The target was an RNA polymerase sigma-70 factor (ECF subfamily) from Nonomuraea.

Target sequence: MPEDDERYAALYHRHYSTVLRYAARRVGRDAAPDVAARTFTDAFRRLGQVPGERRAERVWLLGIARGQVSNEWRGLRRRQALADRLAVWRAPPADQGLDGEIVTRLAFHEALARLAGKDREALRLFYWEGLSVEEAATVAGCRAGTMATRLSRARARLREHLRTLGFQEGS

Starting minibinder sequence: MRKKMTNKEKKAERKKIMDEEMAEYNAVTAAVDPNSPEGKRKLRKVEDKYDFKFMMLHIKNVLSGGDKDDQ

Structure prediction before any mutation:
């Protein structure tokens, strides 16, 4: 058996769900499996570049996935699938009584929507994906200093928006 | 003795939620094709649930004033 086939199978097994989850958060359910498949196809073509350390391996794969997300977004914008996703998200069904989770979720997403896309992505990479500033910069294709600036600005603006919407600063 | 969470403790809290989401993700992908209508519907439910959990954790961490230990 070729060593590359075994390395690829191991890489796929270890990271498929991570890549699928990453893609789903950015392009939605319908496109995420295709984006994940394209990510691993590209990873196979670049198998000689796989880092030797497991955390670096994950960061490297997410960098490839970012490119495939960008490709998918160009197609989605052309087909206006993003507008369809926003329409589904727009109005929760009327429920019995008050639902603090729905109100909080809408307020938070409004605060995120006011951020520039790169600042919002910086927050996602750092908080949702658990990456360091350097790792997030690698995935995003920017310098660590740039990512640090994005994160600092994004946190400050998000904090300001959340206070305007009634969230209190933690003590 | 602790006054507030360290960056290591914040990372551990995020990791716990990530591990929970991944477990639910893996359960769905083991049971159904993620590209099928049923798979997509089930994965949407998992993603909505954990997006809220990450959102609440993010709010807590951003508002707590622990951001200065970023690198």
């Amino acid at each position: 058996m070729p060593e590359d086939d075994e390395r690829y199978a191991a890489l796929y097994h270890r990271h498929y769900s991570t890549v699928l989850r990453y893609a789903a958060r950015r392009v939605g359910r319908d496109a995420a499996p295709d984006v994940a498949a394209r990510t691993f196809t590209d990873a196979f073509r670049r198998l000689g570049q796989v880092p030797g350390e497991r955390r670096a391996e994950r960061v490297w794969l997410l960098g490839i996935a970012r490119g495939q997300v960008s490709n998918e977004w160009r197609g989605l914008r052309r087909r206006q699938a993003l507008a369809d996703r926003l329409a589904v998200w727009r109005a929760p069904p009327a429920d019995q009584g008050l639902d603090g989770e729905i109100v909080t979720r809408l307020a938070f997403h409004e605060a995120l929507a006011r951020l520039a896309g790169k600042d919002r992505e910086a927050l996602r990479l750092f908080y949702w994906e658990g990456l360091s500033v350097e790792e997030a910069a690698t995935v995003a294709g920017c310098r660590a200093g740039t990512m640090a600036t994005r994160l600092s600005r994004a946190r400050a603006r998000l904090r300001e928006h959340l206070r305007t919407l009634g969230f209190q600063e933690g003590s | 003795m602790r006054k507030k969470m360290t960056n290591k403790e914040k990372k551990a809290e995020r990791k716990k939620i990530m591990d929970e989401e991944m477990a639910e993700y893996n359960a769905v992908t083991a049971a159904v094709d993620p590209n099928s209508p049923e798979g997509k519907r089930k994965l949407r439910k998992v993603e909505d649930k954990y997006d809220f959990k990450f959102m609440m954790l993010h709010i807590k961490n951003v508002l707590s004033g622990g951001d200065k230990d970023d690198q």

Every structure and outcome described here was a computational prediction, not a laboratory measurement.

## Variant 1: positions 18, 21 and 71

The binder's methionine 18 was changed to tyrosine, glutamate 21 to tyrosine and glutamine 71 to arginine. Computationally, this variant bound less well than the reference, meaning the best design so far, initially the starting sequence.

Met18 had rested against target Glu129, Glu21 had formed salt bridges with target Arg21 and Arg25, and Gln71 had only grazed the target. The variant could not be placed reliably, so the loss of Glu21's charge was only a plausible cause.

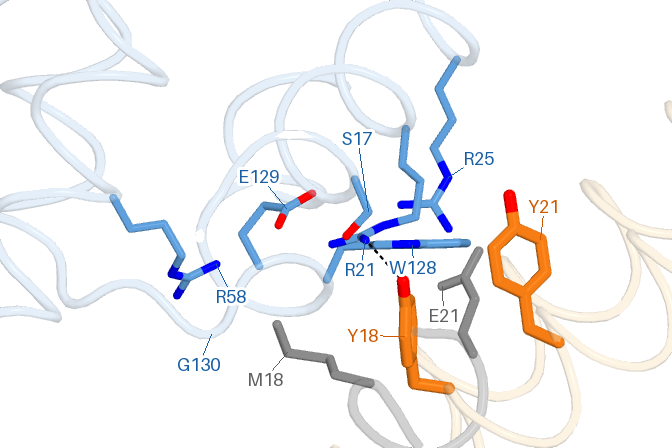
Methionine 18 to tyrosine and glutamate 21 to tyrosine near target Arg21, Arg25 and Glu129, with old side chains gray, new ones orange and target residues blue. Throughout, dashed lines are the polar contacts of just the one model drawn; some don't hold up in repeat predictions, and the text doesn't count them.

## Variant 2: position 64

Applied to this binder, serine 64 to leucine was predicted to be neutral for binding. Ser64, late in the second helix, had no lasting partner, whereas leucine leaned on target Glu169. A nonpolar group probably gained little beside a charged side chain, and the edit was not kept.

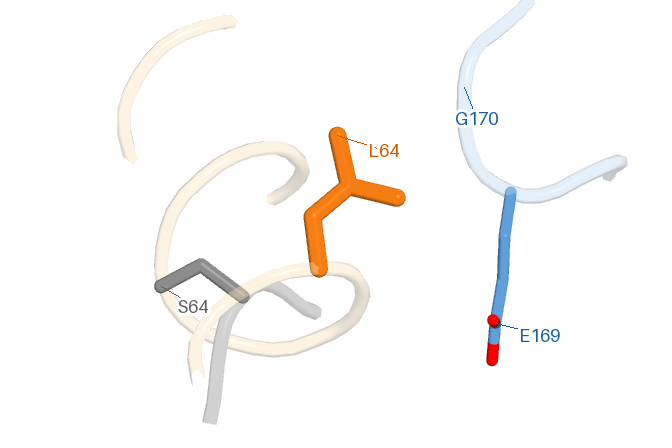
Serine 64 to leucine beside target Glu169 and Gly170.

## Variant 3: positions 25, 48 and 52

The variant combining tyrosine 25 to alanine, aspartate 48 to glutamate and phenylalanine 52 to valine was expected to bind more weakly than the reference.

Binder Tyr25 had covered target Leu20 and Arg21, Phe52 had lain against target Glu101 and Arg105, and Asp48 had merely brushed that same Arg105. No dependable complex emerged. Removing the aromatic rings may have cost packing on both binder helices.

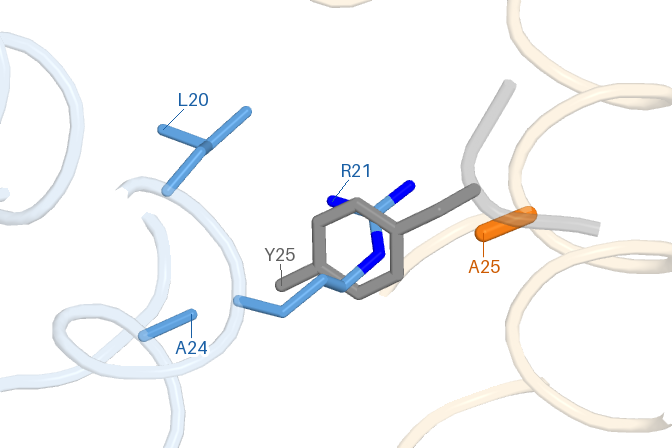
Tyrosine 25 to alanine near target Leu20, Arg21 and Ala24.

## Variant 4: position 11

Lysine 11 to phenylalanine was predicted to favor complex formation. This first-helix lysine had made no consistent contact, but the ring settled against target Ser132. Nearby, binder Arg14 gained a hydrogen bond to the backbone of target Leu131. The ring plausibly anchored the helix on this target loop better than a flexible, charged chain could. The variant became the reference.

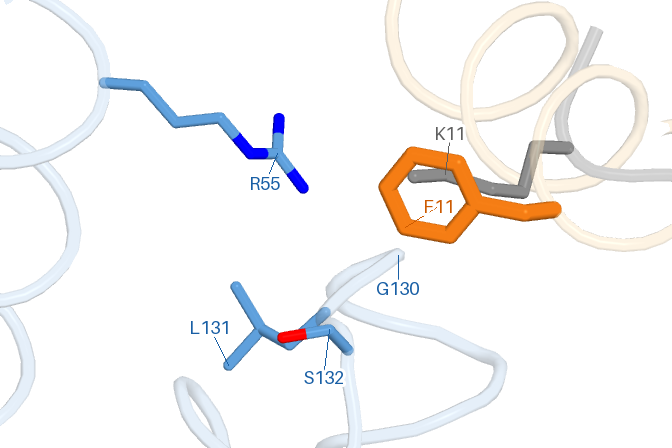
Lysine 11 to phenylalanine beside target Gly130, Leu131 and Ser132.

## Variant 5: positions 14 and 63

With arginine 14 to methionine and leucine 63 to aspartate, modelled binding appeared greatly diminished.

Binder Arg14 had hydrogen-bonded to the target backbone at Phe126 and Leu131, which a methionine side chain could not replicate. Binder Leu63 had nestled among target Arg163, Phe167, Gln168 and Glu169, where aspartate would bring a charge near an aromatic ring and another acid. Either edit could have done the damage, and no trustworthy structure distinguished them.

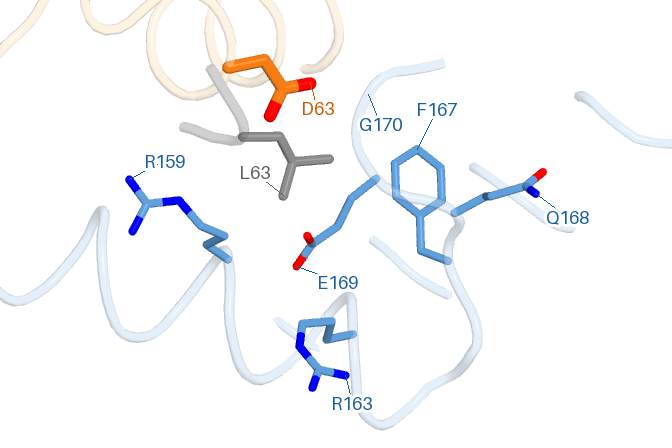
Leucine 63 to aspartate among target Arg159, Arg163, Phe167 and Glu169.

## Variant 6: position 25

Tyrosine 25 to phenylalanine gave a binder computed to be looser than the reference. Besides touching target Ser17, Leu20 and Arg21, the tyrosine had hydrogen-bonded to target Arg29. The variant's placement was uncertain, but because only the hydroxyl was removed, the result suggested that this bond mattered.

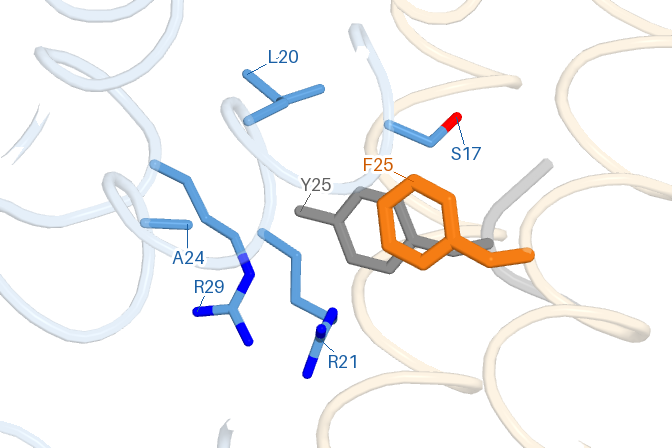
Tyrosine 25 to phenylalanine near target Ser17, Leu20, Arg21 and Arg29.

## Variant 7: position 10

Computationally, the binder carrying lysine 10 to phenylalanine bound more favorably than the reference. Lys10 had lacked a stable partner, while Phe10 met target Phe126 and Tyr127. Binder Phe11 also shifted from target Ser132 to Phe126. The resulting aromatic cluster probably shielded nonpolar surface from water, and both phenylalanines were carried forward.

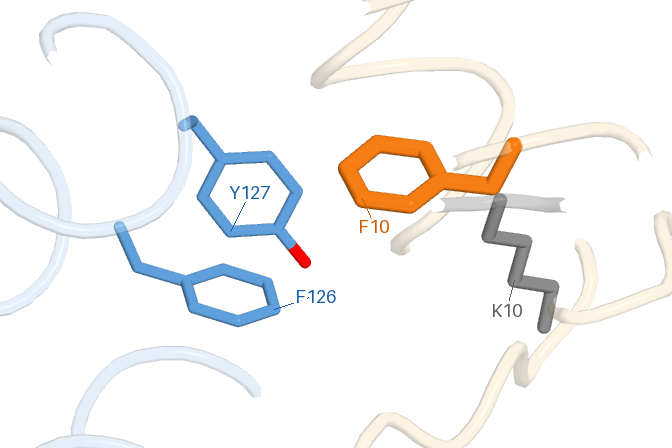
Lysine 10 to phenylalanine beside target Phe126 and Tyr127.

## Variant 8: positions 2, 51 and 55

Together, arginine 2 to lysine, aspartate 51 to lysine and methionine 55 to tyrosine were predicted to be severely detrimental to binding.

Binder Asp51 had paired with target Arg21 and Arg25, whereas Lys51 found no partner. Tyr55 kept methionine's contact with target Phe108 but traded target Thr104 and Arg105 for His109 and Trp128. Lys2 newly reached target Gly170. Charge reversal beside the arginines was a likely culprit, although it was not tested alone.

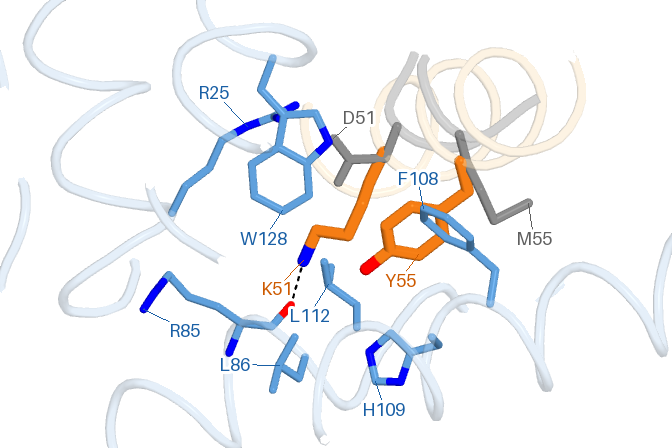
Methionine 55 to tyrosine and aspartate 51 to lysine near target Arg25, Phe108, His109 and Trp128.

## Variant 9: position 61

The asparagine 61 to methionine variant was expected to bind far more weakly than the reference. Binder Asn61 had both touched and hydrogen-bonded to target Tyr127, but methionine scarcely reached it. Binder Asp51 also lost its salt bridge to target Arg21. Even beside an aromatic residue, a polar partner apparently served better than added hydrophobicity.

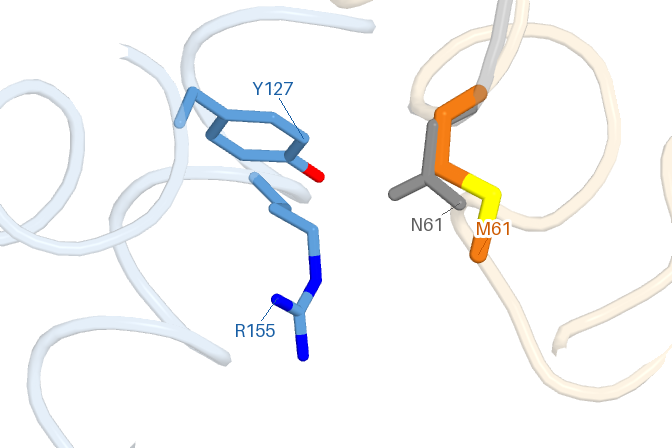
Asparagine 61 to methionine near target Tyr127 and Arg155.

## Variant 10: positions 21, 51 and 54

Glutamate 21 to isoleucine, aspartate 51 to proline and phenylalanine 54 to leucine were jointly predicted to disfavor complex formation strongly.

The edits removed both acids facing target Arg21 and Arg25, along with the ring resting on target Trp128. Proline, lacking a backbone amide hydrogen, may also have disrupted the binder's second helix. No credible bound arrangement was available to separate these effects.

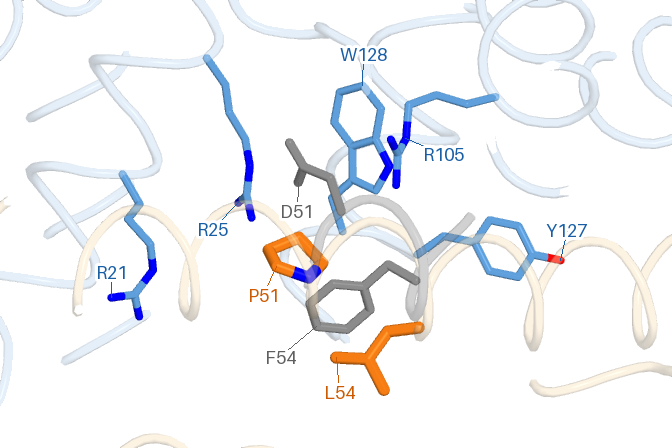
Aspartate 51 to proline and phenylalanine 54 to leucine near target Arg21, Arg25 and Trp128.

## Variant 11: positions 22, 35 and 51

In the presence of methionine 22 to glutamine, asparagine 35 to aspartate and aspartate 51 to phenylalanine, computed binding fell sharply.

Binder Met22 had covered target Ser17 and Thr18, and Asn35, in the loop between the binder's helices, had touched target Pro33. Phenylalanine could not replace the salt bridges of binder Asp51, which again cast suspicion on that position, though the new contacts remained unresolved.

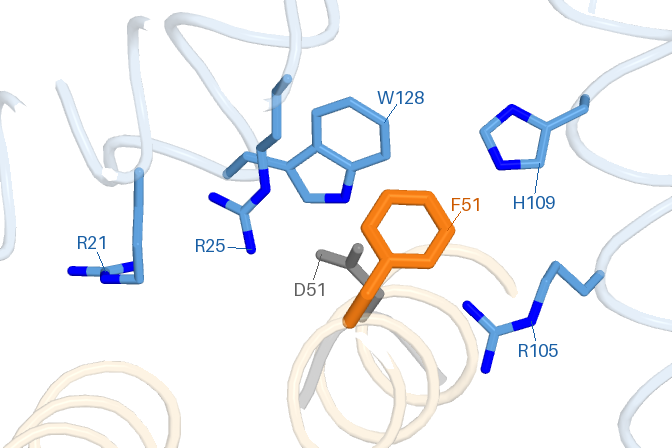
Aspartate 51 to phenylalanine among target Arg21, Arg25, Arg105 and Trp128.

## Variant 12: positions 51, 55 and 59

Aspartate 51 to histidine, methionine 55 to glutamine and isoleucine 59 to valine gave a binder predicted to be much looser than the reference.

Binder Met55 and Ile59 had shared target Phe108, with Ile59 also reaching target Leu162 and Phe167. This variant likewise had no reliable placement. More polar or smaller side chains presumably suited that greasy patch poorly, on top of losing the acid at position 51.

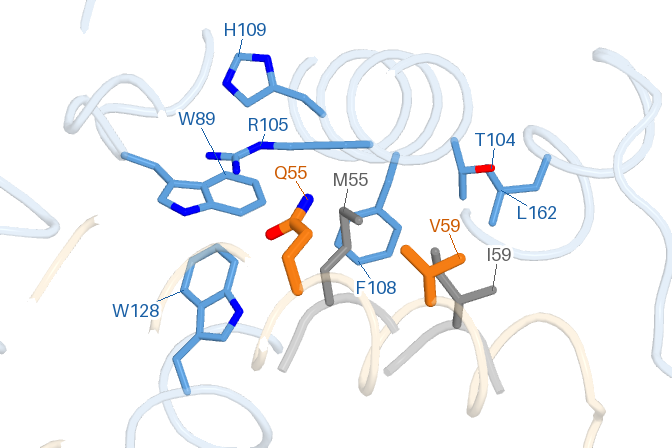
Methionine 55 to glutamine and isoleucine 59 to valine near target Thr104, Arg105, Phe108 and Leu162.

## Variant 13: positions 14 and 48

Computationally, the binder carrying arginine 14 to histidine and aspartate 48 to tyrosine bound better than the reference.

Tyr48 gave up aspartate's salt bridge to target Arg29 but spread across target Pro92, Pro93, Gln96, Asp99 and Arg105, hydrogen-bonding to the last two. A ring with a polar tip seemed well matched to this mixed surface. His14 exchanged arginine's hydrogen bond to the target backbone at Phe126 for bonds at Tyr127, Trp128 and Gly130. Neither edit could be credited alone, and both entered the reference.

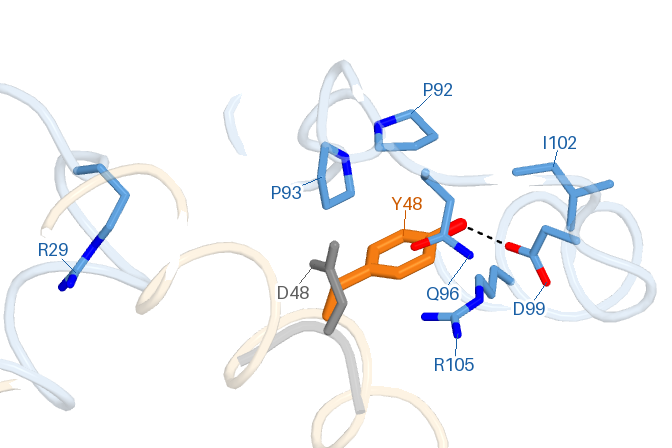
Aspartate 48 to tyrosine among target Pro92, Pro93, Gln96, Asp99 and Arg105.

## Variant 14: positions 10, 18 and 60

Applied together, phenylalanine 10 to leucine, methionine 18 to glutamate and lysine 60 to serine were predicted to be highly detrimental to binding.

Leu10 lost the ring's packing against target Phe126 and only skimmed Tyr127. Glu18 formed a salt bridge with target Arg21 but surrendered methionine's packing on that residue and target Glu129, while binder Asp51 lost its bridge to target Arg25. Position 60 made little contact either way. The new ion pair apparently could not repay these losses.

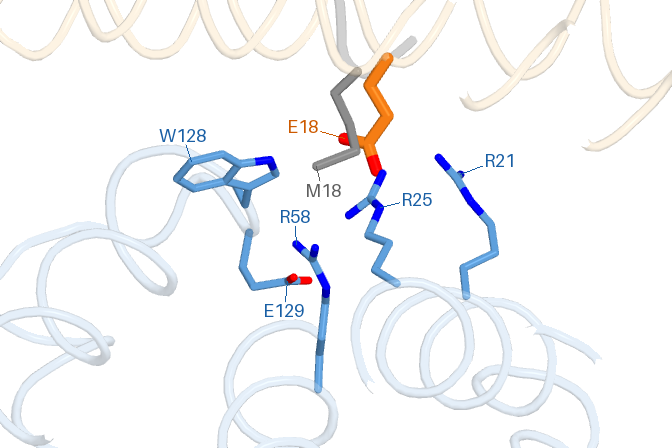
Methionine 18 to glutamate near target Arg21, Arg25 and Glu129.

## Variant 15: positions 2, 58 and 61

The variant with arginine 2 to methionine, histidine 58 to methionine and asparagine 61 to histidine was expected to bind more strongly than the reference.

Met2 reached target Glu169, whereas arginine had lacked a steady partner. Met58 occupied the same target pocket as histidine, lined by Phe108, Leu123, Tyr127, Trp128 and Leu158, and perhaps suited its nonpolar walls better. Unlike the methionine tried earlier, His61 preserved the hydrogen bond to target Tyr127. The contacts changed too little to explain the gain clearly, and all three edits were kept.

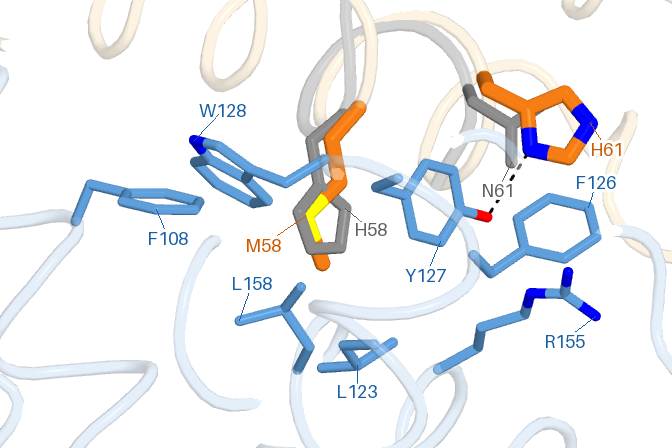
Histidine 58 to methionine and asparagine 61 to histidine near target Phe108, Leu123, Tyr127, Trp128 and Leu158.

## The resulting design

Variant 15 was the best overall, with far better predicted binding than the start. It carried Met2, Phe10, Phe11, His14, Tyr48, Met58 and His61.

Final sequence: MMKKMTNKEFFAEHKKIMDEEMAEYNAVTAAVDPNSPEGKRKLRKVEYKYDFKFMMLMIKHVLSGGDKDDQ

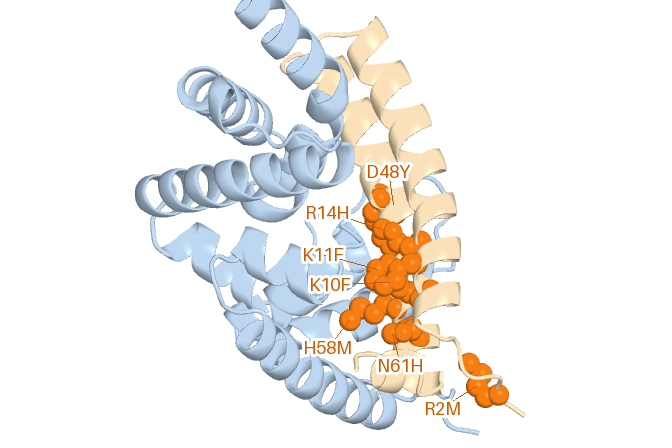
The whole final complex, with the target pale blue, the binder pale orange and side chains differing from the start as orange spheres.

## What the predictions favored

On the binder's first helix, the predictions favored aromatic rings at positions 10 and 11, each supported by a single edit, against target Phe126, Tyr127 and the adjoining loop. They also favored a hydrogen-bonding side chain at 14 and tyrosine, with its hydroxyl, at 25. Acids at binder positions 21 and 51 faced the target's Arg21 and Arg25 patch, and every variant replacing either fared worse, although always alongside other edits.

On the second helix, the favored design placed tyrosine at 48 against the target's proline-containing loop and kept rings at 52 and 54. Nonpolar side chains at 55, 58, 59 and 63 covered the surface around target Phe108 and Phe167. These preferences rested on combined edits, while position 61 offered more direct evidence for a hydrogen-bonding partner to target Tyr127.

The predictions argued against removing the polar groups at binder positions 25 and 61 and, less directly, against losing the acids or making packed hydrophobic residues smaller or charged. A new contact alone did not ensure better predicted binding.